# Refining a minibinder against a Paenibacillus Spo0E family phosphatase

The target is an aspartyl-phosphate phosphatase of the Spo0E family from Paenibacillus, possibly just one domain of the protein.

Target sequence: MKAAEWREAHNRICEEIEELRSEMVTLGIKFGFLHPDVQLCSKRLDQLLLQYYALVSISQQELQTAAALESVY

Starting 91-residue minibinder: SSETEAMLEFYRRLLKSGGIPPEIAEKAISKAAKYTSFGEKVIRKARERGLSEEEVEAALRMFFKAIFIALRDSPNPPKDLEEFIDELFGN

Computed backbone of the complex, before any changes:
Amino acid sequence: MKAAEWREAHNRICEEIEELRSEMVTLGIKFGFLHPDVQLCSKRLDQLLLQYYALVSISQQELQTAAALESVY
Amino acid sequence: SSETEAMLEFYRRLLKSGGIPPEIAEKAISKAAKYTSFGEKVIRKARERGLSEEEVEAALRMFFKAIFIALRDSPNPPKDLEEFIDELFGN
Repeated sequence: MKAAEWREAHNRICEEIEELRSEMVTLGIKFGFLHPDVQLCSKRLDQLLLQYYALVSISQQELQTAAALESVY
Repeated sequence: SSETEAMLEFYRRLLKSGGIPPEIAEKAISKAAKYTSFGEKVIRKARERGLSEEEVEAALRMFFKAIFIALRDSPNPPKDLEEFIDELFGN
């Protein structure tokens, strides 16, 4: 994955996470924590968190590889 | 408490199920574990409001999800966790 593609995916995921987090909290306060729409937001956020950490894993691997190459030279 | 420990274990299993490398997953869990005392406050406030145990667990899940989200890109927690908890219960 190229750095520009990584940043675009990271930005998209973070924006969606913030939108759903805000919606989840607002609905939870207004309708209660067991409301079906709160639970739907919560499940979607779990999926986005997994996508976020998968993306971070790729970047961490690339940074480790780059650091190893630099240490040789 | 057993409830906060179960919540952290839920997120540990979620990250594992998604194939997240263990070192990344445990780092995320370790950050959230620093805030278990606030999770216990959420439980106490929810029970004081007369919420069912199912509602208490849902409130705790929402709180920890907000914590995981806040800490994903930042070494710092949400600015005012006490205010956030009060907001969840309409203070």

The site on the target is mostly helical. It offers hydrophobic side chains such as Ile17, Met24, Val25, Leu45, Leu49 and Leu50, the aromatic Tyr52 and Tyr53, and a loop carrying Phe33 and Leu34. Among them lie the polar Glu18, Arg21, Ser42, Asp46 and Ser57. The binder lays helix 3 along this surface, with support from its other helices and loops.

All structures and binding effects described here come from computational prediction, not from laboratory measurement. Each variant is built on and compared with the template, the best design so far, which is initially the starting sequence.

## 1. L14F and E55D

According to the prediction, L14F with E55D makes the binder worse at holding the target. Binder Phe14, in helix 1, rests on the target's Asp46 and Leu50 as the leucine does, and binder Asp55, in helix 3, still meets the target's Leu34. With these partners unchanged, the contacts offer little explanation, and neither substitution can be singled out. The template stays.

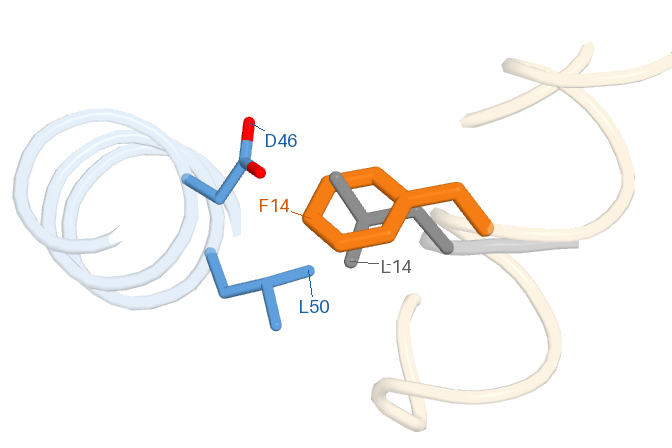
L14F beside target Asp46 and Leu50, with the old side chain in gray, the new one in orange and target residues in blue. Dashes in these pictures mark polar contacts in a single prediction; the text counts only contacts that most of the models share.

## 2. A66G

With A66G in place, predicted binding is far weaker than for the template. Binder Ala66 has no steady contact with the target, yet the glycine variant cannot be docked with confidence. Glycine tends to destabilize helices, so it may unsettle helix 3, which carries much of the interface. Alanine stays.

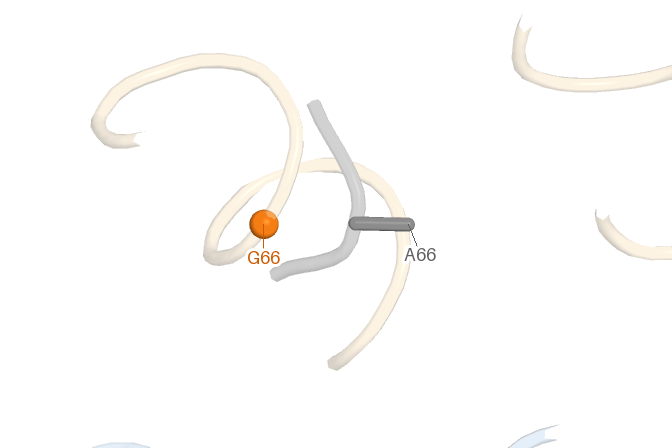
A66G, with no target residue near enough to be drawn.

## 3. P21T

The P21T variant is expected to bind much less avidly than the template. Binder Pro21 sits in the loop before helix 2 and leans on the target's Ser57, whereas threonine finds no lasting partner. Proline restricts the backbone, and that stiffness may help present the loop to the target. It is retained.

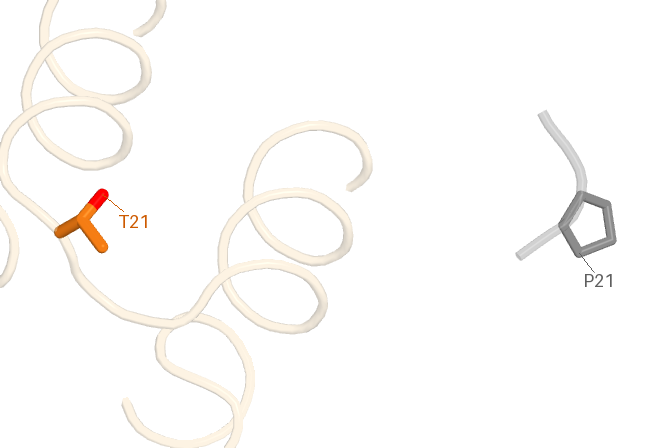
P21T, with the old binder overlaid on the new pose and no target residue near enough to be drawn.

## 4. L14T and E87I

Once L14T and E87I are made, the binder is expected to grip the target far more loosely. In the template, binder Leu14 covers the target's Asp46 and Leu50, while Glu87, in helix 4, touches the target's Ile29. The variant has no reliable modelled arrangement. Short, polar threonine may cover Leu50 poorly, but the two effects cannot be separated, and both substitutions are dropped.

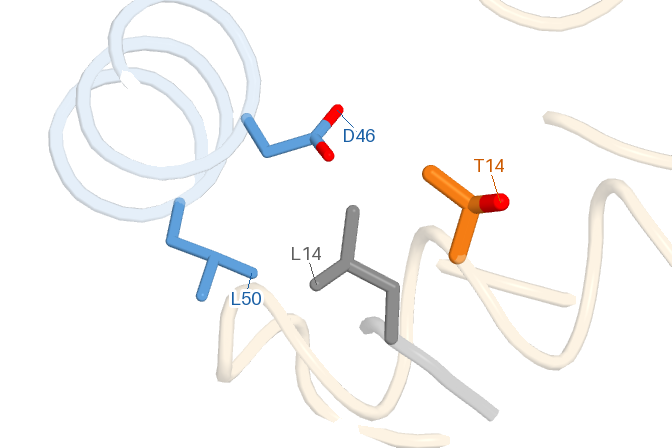
L14T near target Asp46 and Leu50, with the variant overlaid on the template's pose.

## 5. K65R

For the K65R variant, the modelled interface binds far worse. Binder Lys65, in the middle of helix 3, lies against the target's Met24 and Leu45, hydrogen-bonds to Ser42 and forms a salt bridge with Asp46. Arginine keeps the charge, but the placement of the binder becomes uncertain. Its broad guanidinium group may not fit this spot, so the template keeps lysine.

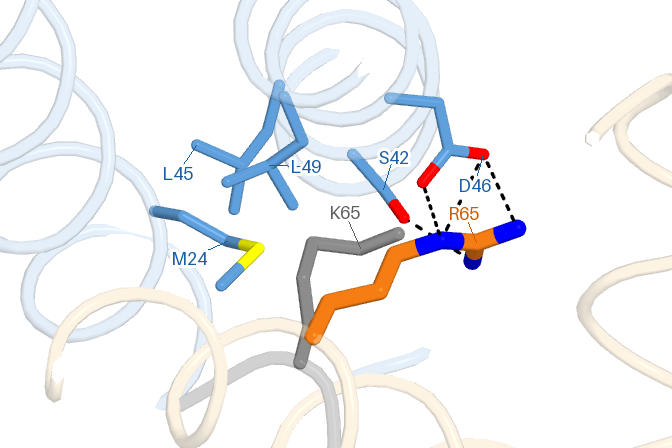
K65R among target Met24, Ser42, Leu45, Asp46 and Leu49.

## 6. G18K

The prediction is that G18K makes the binder much worse at holding the target. Binder Gly18, at the end of helix 1, only grazes the target's Leu50, and lysine there leaves no trustworthy complex. A long, charged side chain may crowd that hydrophobic surface, or the turn out of the helix may need glycine's backbone freedom. Glycine stays.

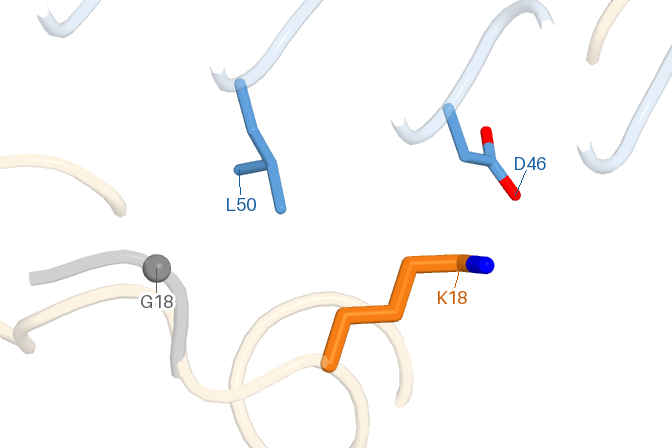
G18K near target Asp46 and Leu50, with the variant overlaid on the template's pose.

## 7. R61Y

With R61Y in place, computed binding is far weaker than for the template. Binder Arg61, in helix 3, just brushes the target's Ser42, and tyrosine does little more with Ser42 and Asp46. The larger change is in helix 1, where binder Leu14 and Leu15 lose the target's Asp46, Leu50 and Tyr53. The ring may displace that helix, and it also removes a positive charge near Asp46. The substitution is discarded.

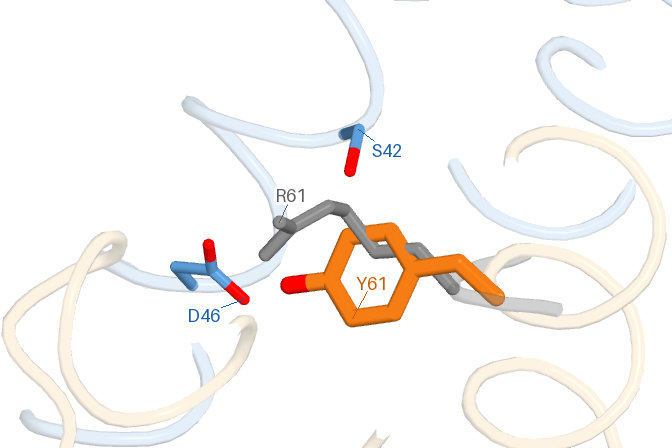
R61Y beside target Ser42 and Asp46.

## 8. F10I and K65D

The variant carrying F10I and K65D is predicted to bind far less avidly than the template. In helix 1, binder Ile10 gives up phenylalanine's faint contact with the target's Asp46. Binder Asp65 touches only the target's Leu45, losing Met24, Ser42 and Asp46. The binder shifts, and although its Arg61 now pairs with Asp46, its Leu14 and Leu15 come away from the target. Repulsion between the two aspartates is plausible, though F10I may contribute. Neither is kept.

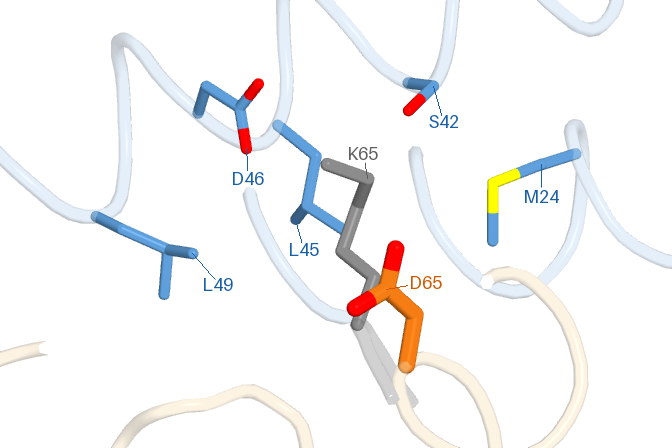
K65D among target Met24, Ser42, Leu45, Asp46 and Leu49.

## 9. E55V and K65L

Once E55V and K65L are made, the predicted grip is far looser than the template's. No dependable structure of the complex emerges. Leucine at binder position 65 might suit the target's Met24 and Leu45, but it cannot hydrogen-bond to Ser42 or Asp46. Valine, replacing the binder glutamate beside the target's Leu34, is also a poorer helix former. Either could matter, and the template is unchanged.

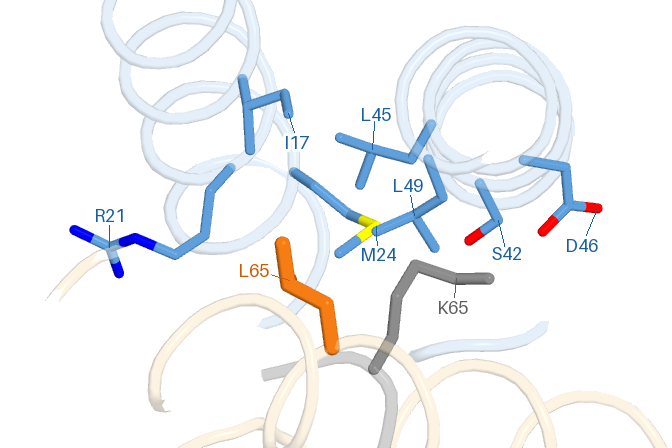
K65L with nearby target residues, including Met24, Ser42, Leu45 and Asp46.

## 10. I20V and F89S

For the variant with I20V and F89S, the interface is predicted to bind much worse. In the binder's first loop, Ile20 spans the target's Tyr53 and Ala54, but valine reaches only Tyr53. In helix 4, serine gives up the contact of binder Phe89 with the target's Phe33. Binder Phe84 now meets Phe33, and Asp80 pairs with the target's Arg21, but these gains apparently cannot offset the lost hydrophobic packing. Both original residues stay.

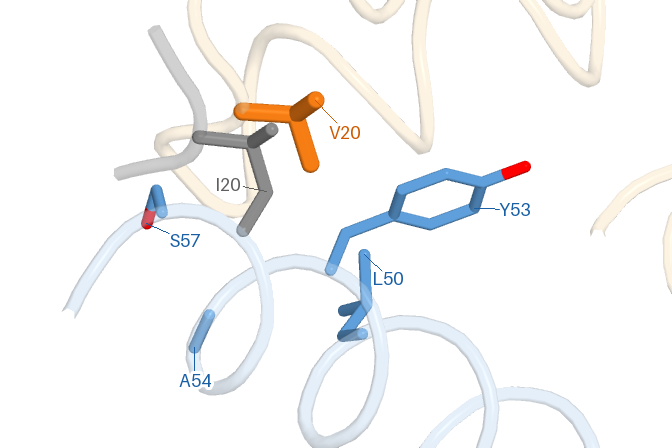
I20V near target Leu50, Tyr53, Ala54 and Ser57.

## 11. I69V

According to the prediction, I69V makes the binder better at holding the target. Binder Ile69, in helix 3, nestles against the target's Ile17, Arg21 and Leu45. Valine keeps the first two and exchanges Leu45 for Leu49. Along the same helix, binder Met62 gains the target's Val38, Phe68 gains Leu49, and Lys65 adds a hydrogen bond to the backbone of Ser42. Removing one carbon may let the helix seat more snugly. This variant becomes the template.

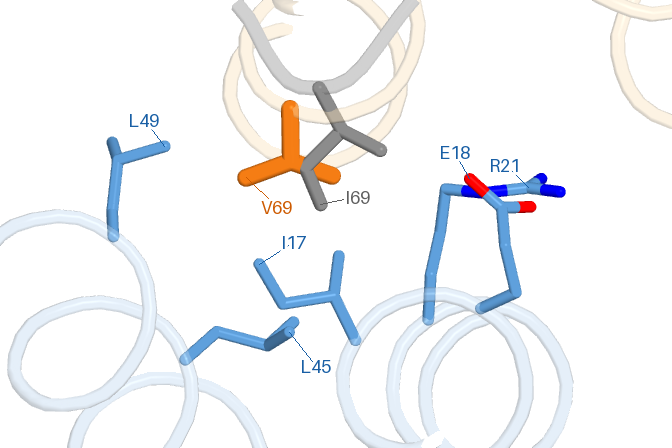
I69V among target Ile17, Glu18, Arg21, Leu45 and Leu49.

## 12. A58P and F68W

With A58P and F68W in place, binding is expected to be far weaker than for the new template. Binder Pro58 still meets the target's Phe33 and Leu34, and Trp68 adds the target's Tyr53 to phenylalanine's contact with Leu49. Binder Glu54, however, loses Leu34. Proline lacks the backbone NH that a helix needs and may distort helix 3, though tryptophan's bulk could also be responsible. Neither is carried forward.

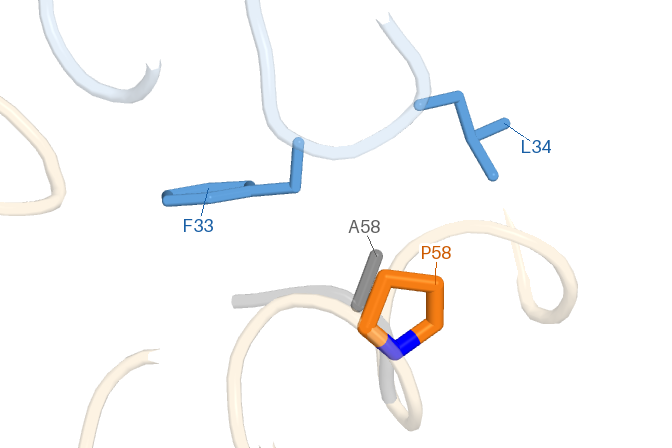
A58P beside target Phe33 and Leu34.

## 13. K65Q and D73N

The variant with K65Q and D73N is predicted to bind more avidly than the template. Binder Gln65 preserves the packing on the target's Met24 and Leu45 and the hydrogen bonds to Ser42, while a hydrogen bond to Asp46 replaces the salt bridge. Asp46 also gains a hydrogen bond from binder Tyr11 and a salt bridge from binder Arg61. In the loop after helix 3, binder Asn73 gives up aspartate's hydrogen bond to the target's Tyr52 and only skims Glu18.

The richer network around Asp46 may outweigh that loss and some lost packing elsewhere, but neither substitution is tested alone. Both join I69V in the template.

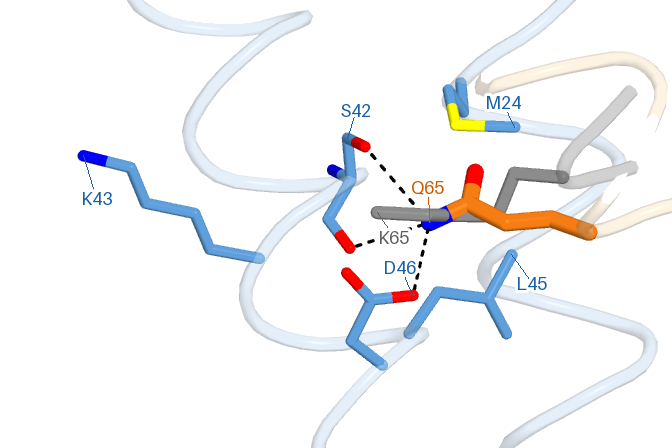
K65Q among target Met24, Ser42, Lys43, Leu45 and Asp46.

## 14. Y11K and E55M

Once Y11K and E55M are made, the binder is predicted to grip far more loosely. In the template, Tyr11 of helix 1 both rests on and hydrogen-bonds to the target's Asp46, and binder Glu55 touches the target's Leu34. Lysine and methionine seem chemically suited to those partners, yet the variant cannot be positioned reliably. Losing the tyrosine ring may matter, but the cause is unresolved. Both are set aside.

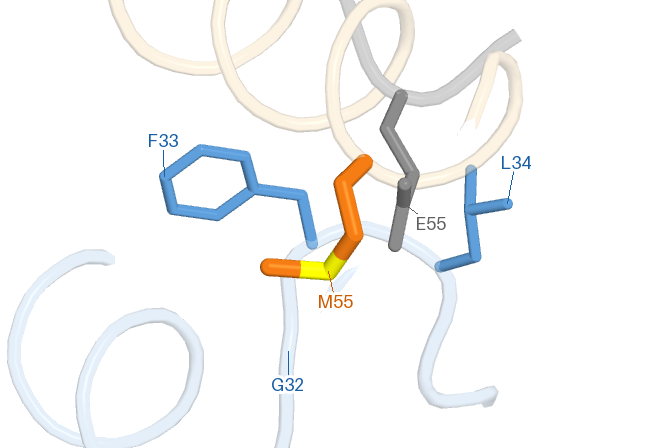
E55M near target Gly32, Phe33 and Leu34, with the variant overlaid on the template's pose.

## 15. L88D

For the L88D variant, the computed interface binds worse. Binder Leu88, in helix 4, lies against the target's Phe33, while aspartate touches Ile29 instead. Binder Glu87 also loses the target's Val25, and Phe68 loses Tyr53. A carboxylate is probably a poor partner for this hydrophobic patch, so leucine stays.

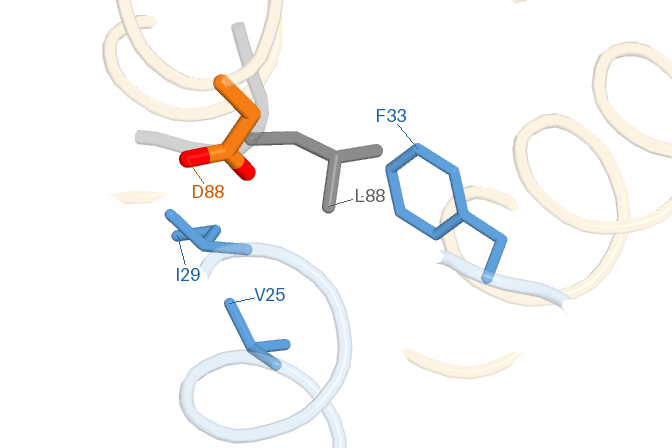
L88D near target Val25, Ile29 and Phe33.

## 16. L14R and L15E

In the prediction, L14R with L15E makes the binder much worse at holding the target. Binder Arg14 forms a salt bridge with the target's Asp46 but loses Leu50, and binder Glu15 abandons the target's Tyr53. Binder Tyr11 also loses its hydrogen bond to Asp46, and Ile20 leaves the target's Tyr53 and Ala54. The new ion pair appears to be poor compensation for this lost packing. Both leucines are retained.

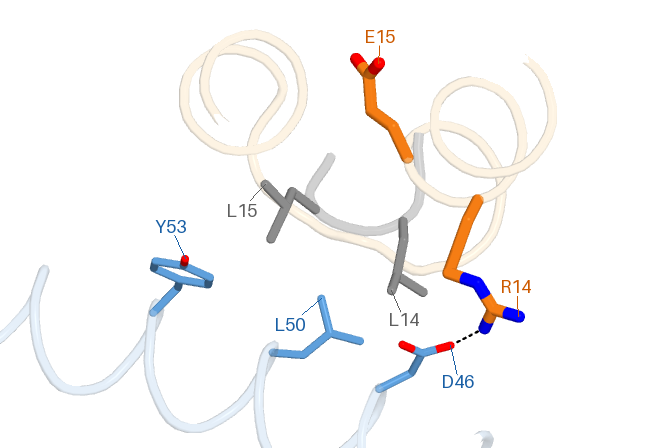
L14R and L15E beside target Asp46, Leu50 and Tyr53.

## 17. E23H

With E23H in place, predicted binding is about the same as for the template. Binder Glu23, in helix 2, has no steady partner, and histidine only grazes the target's Gln60. Binder Arg61 gains a hydrogen bond to the target's Ser42, with no evident benefit. This peripheral position seems tolerant, and the template stays.

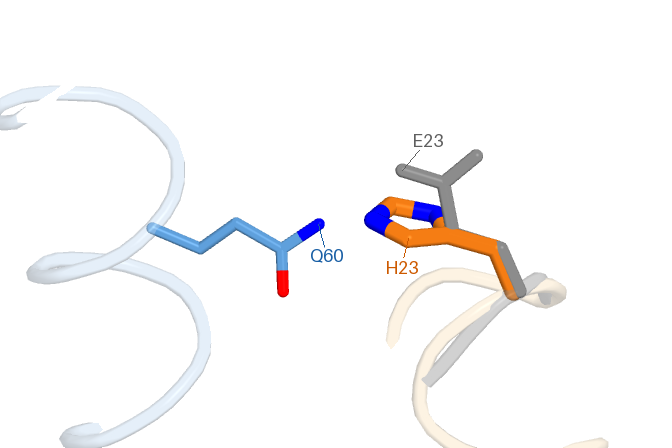
E23H near target Gln60.

## The resulting design

The best design is variant 13, which carries K65Q, I69V and D73N. It is predicted to bind far better than the starting design, and its interface is modelled with confidence.

Final sequence: SSETEAMLEFYRRLLKSGGIPPEIAEKAISKAAKYTSFGEKVIRKARERGLSEEEVEAALRMFFQAIFVALRNSPNPPKDLEEFIDELFGN

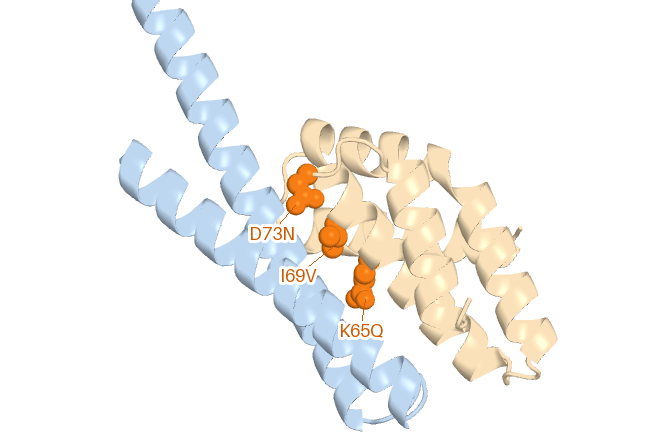
The whole final complex, with the target in pale blue, the binder in pale orange and the side chains that differ from the start as orange spheres.

## What this target wants from a binder

The predictions favor an intact helix 3 at the center of the interface. Binder position 69 suits a compact valine against the target's Ile17 and Arg21. Position 65 suits a slender hydrogen-bond donor that crosses the target's Met24 and Leu45 to reach Ser42 and Asp46. Lysine can do this, and glutamine, together with Asn73, is favored over it. Binder Tyr11 and Arg61 complete the network around Asp46. Binder Met62, Phe68 and Arg72 supply further packing or, for Arg72, a salt bridge to the target's Glu18, though none is varied alone.

On either side, the predictions favor hydrophobic cover: binder Leu14, Leu15 and Ile20 over the target's Leu50, Tyr53 and Ala54, and binder Leu88 against the target's Phe33. They also favor keeping binder Gly18, Pro21 and Ala66, probably for their shape and backbone preferences.

The predictions disfavor charged replacements for those leucines, tyrosine at binder position 61, arginine at 65 and glycine at 66. Aspartate or leucine at 65 and proline at 58 also look best avoided, although that evidence comes only from paired substitutions.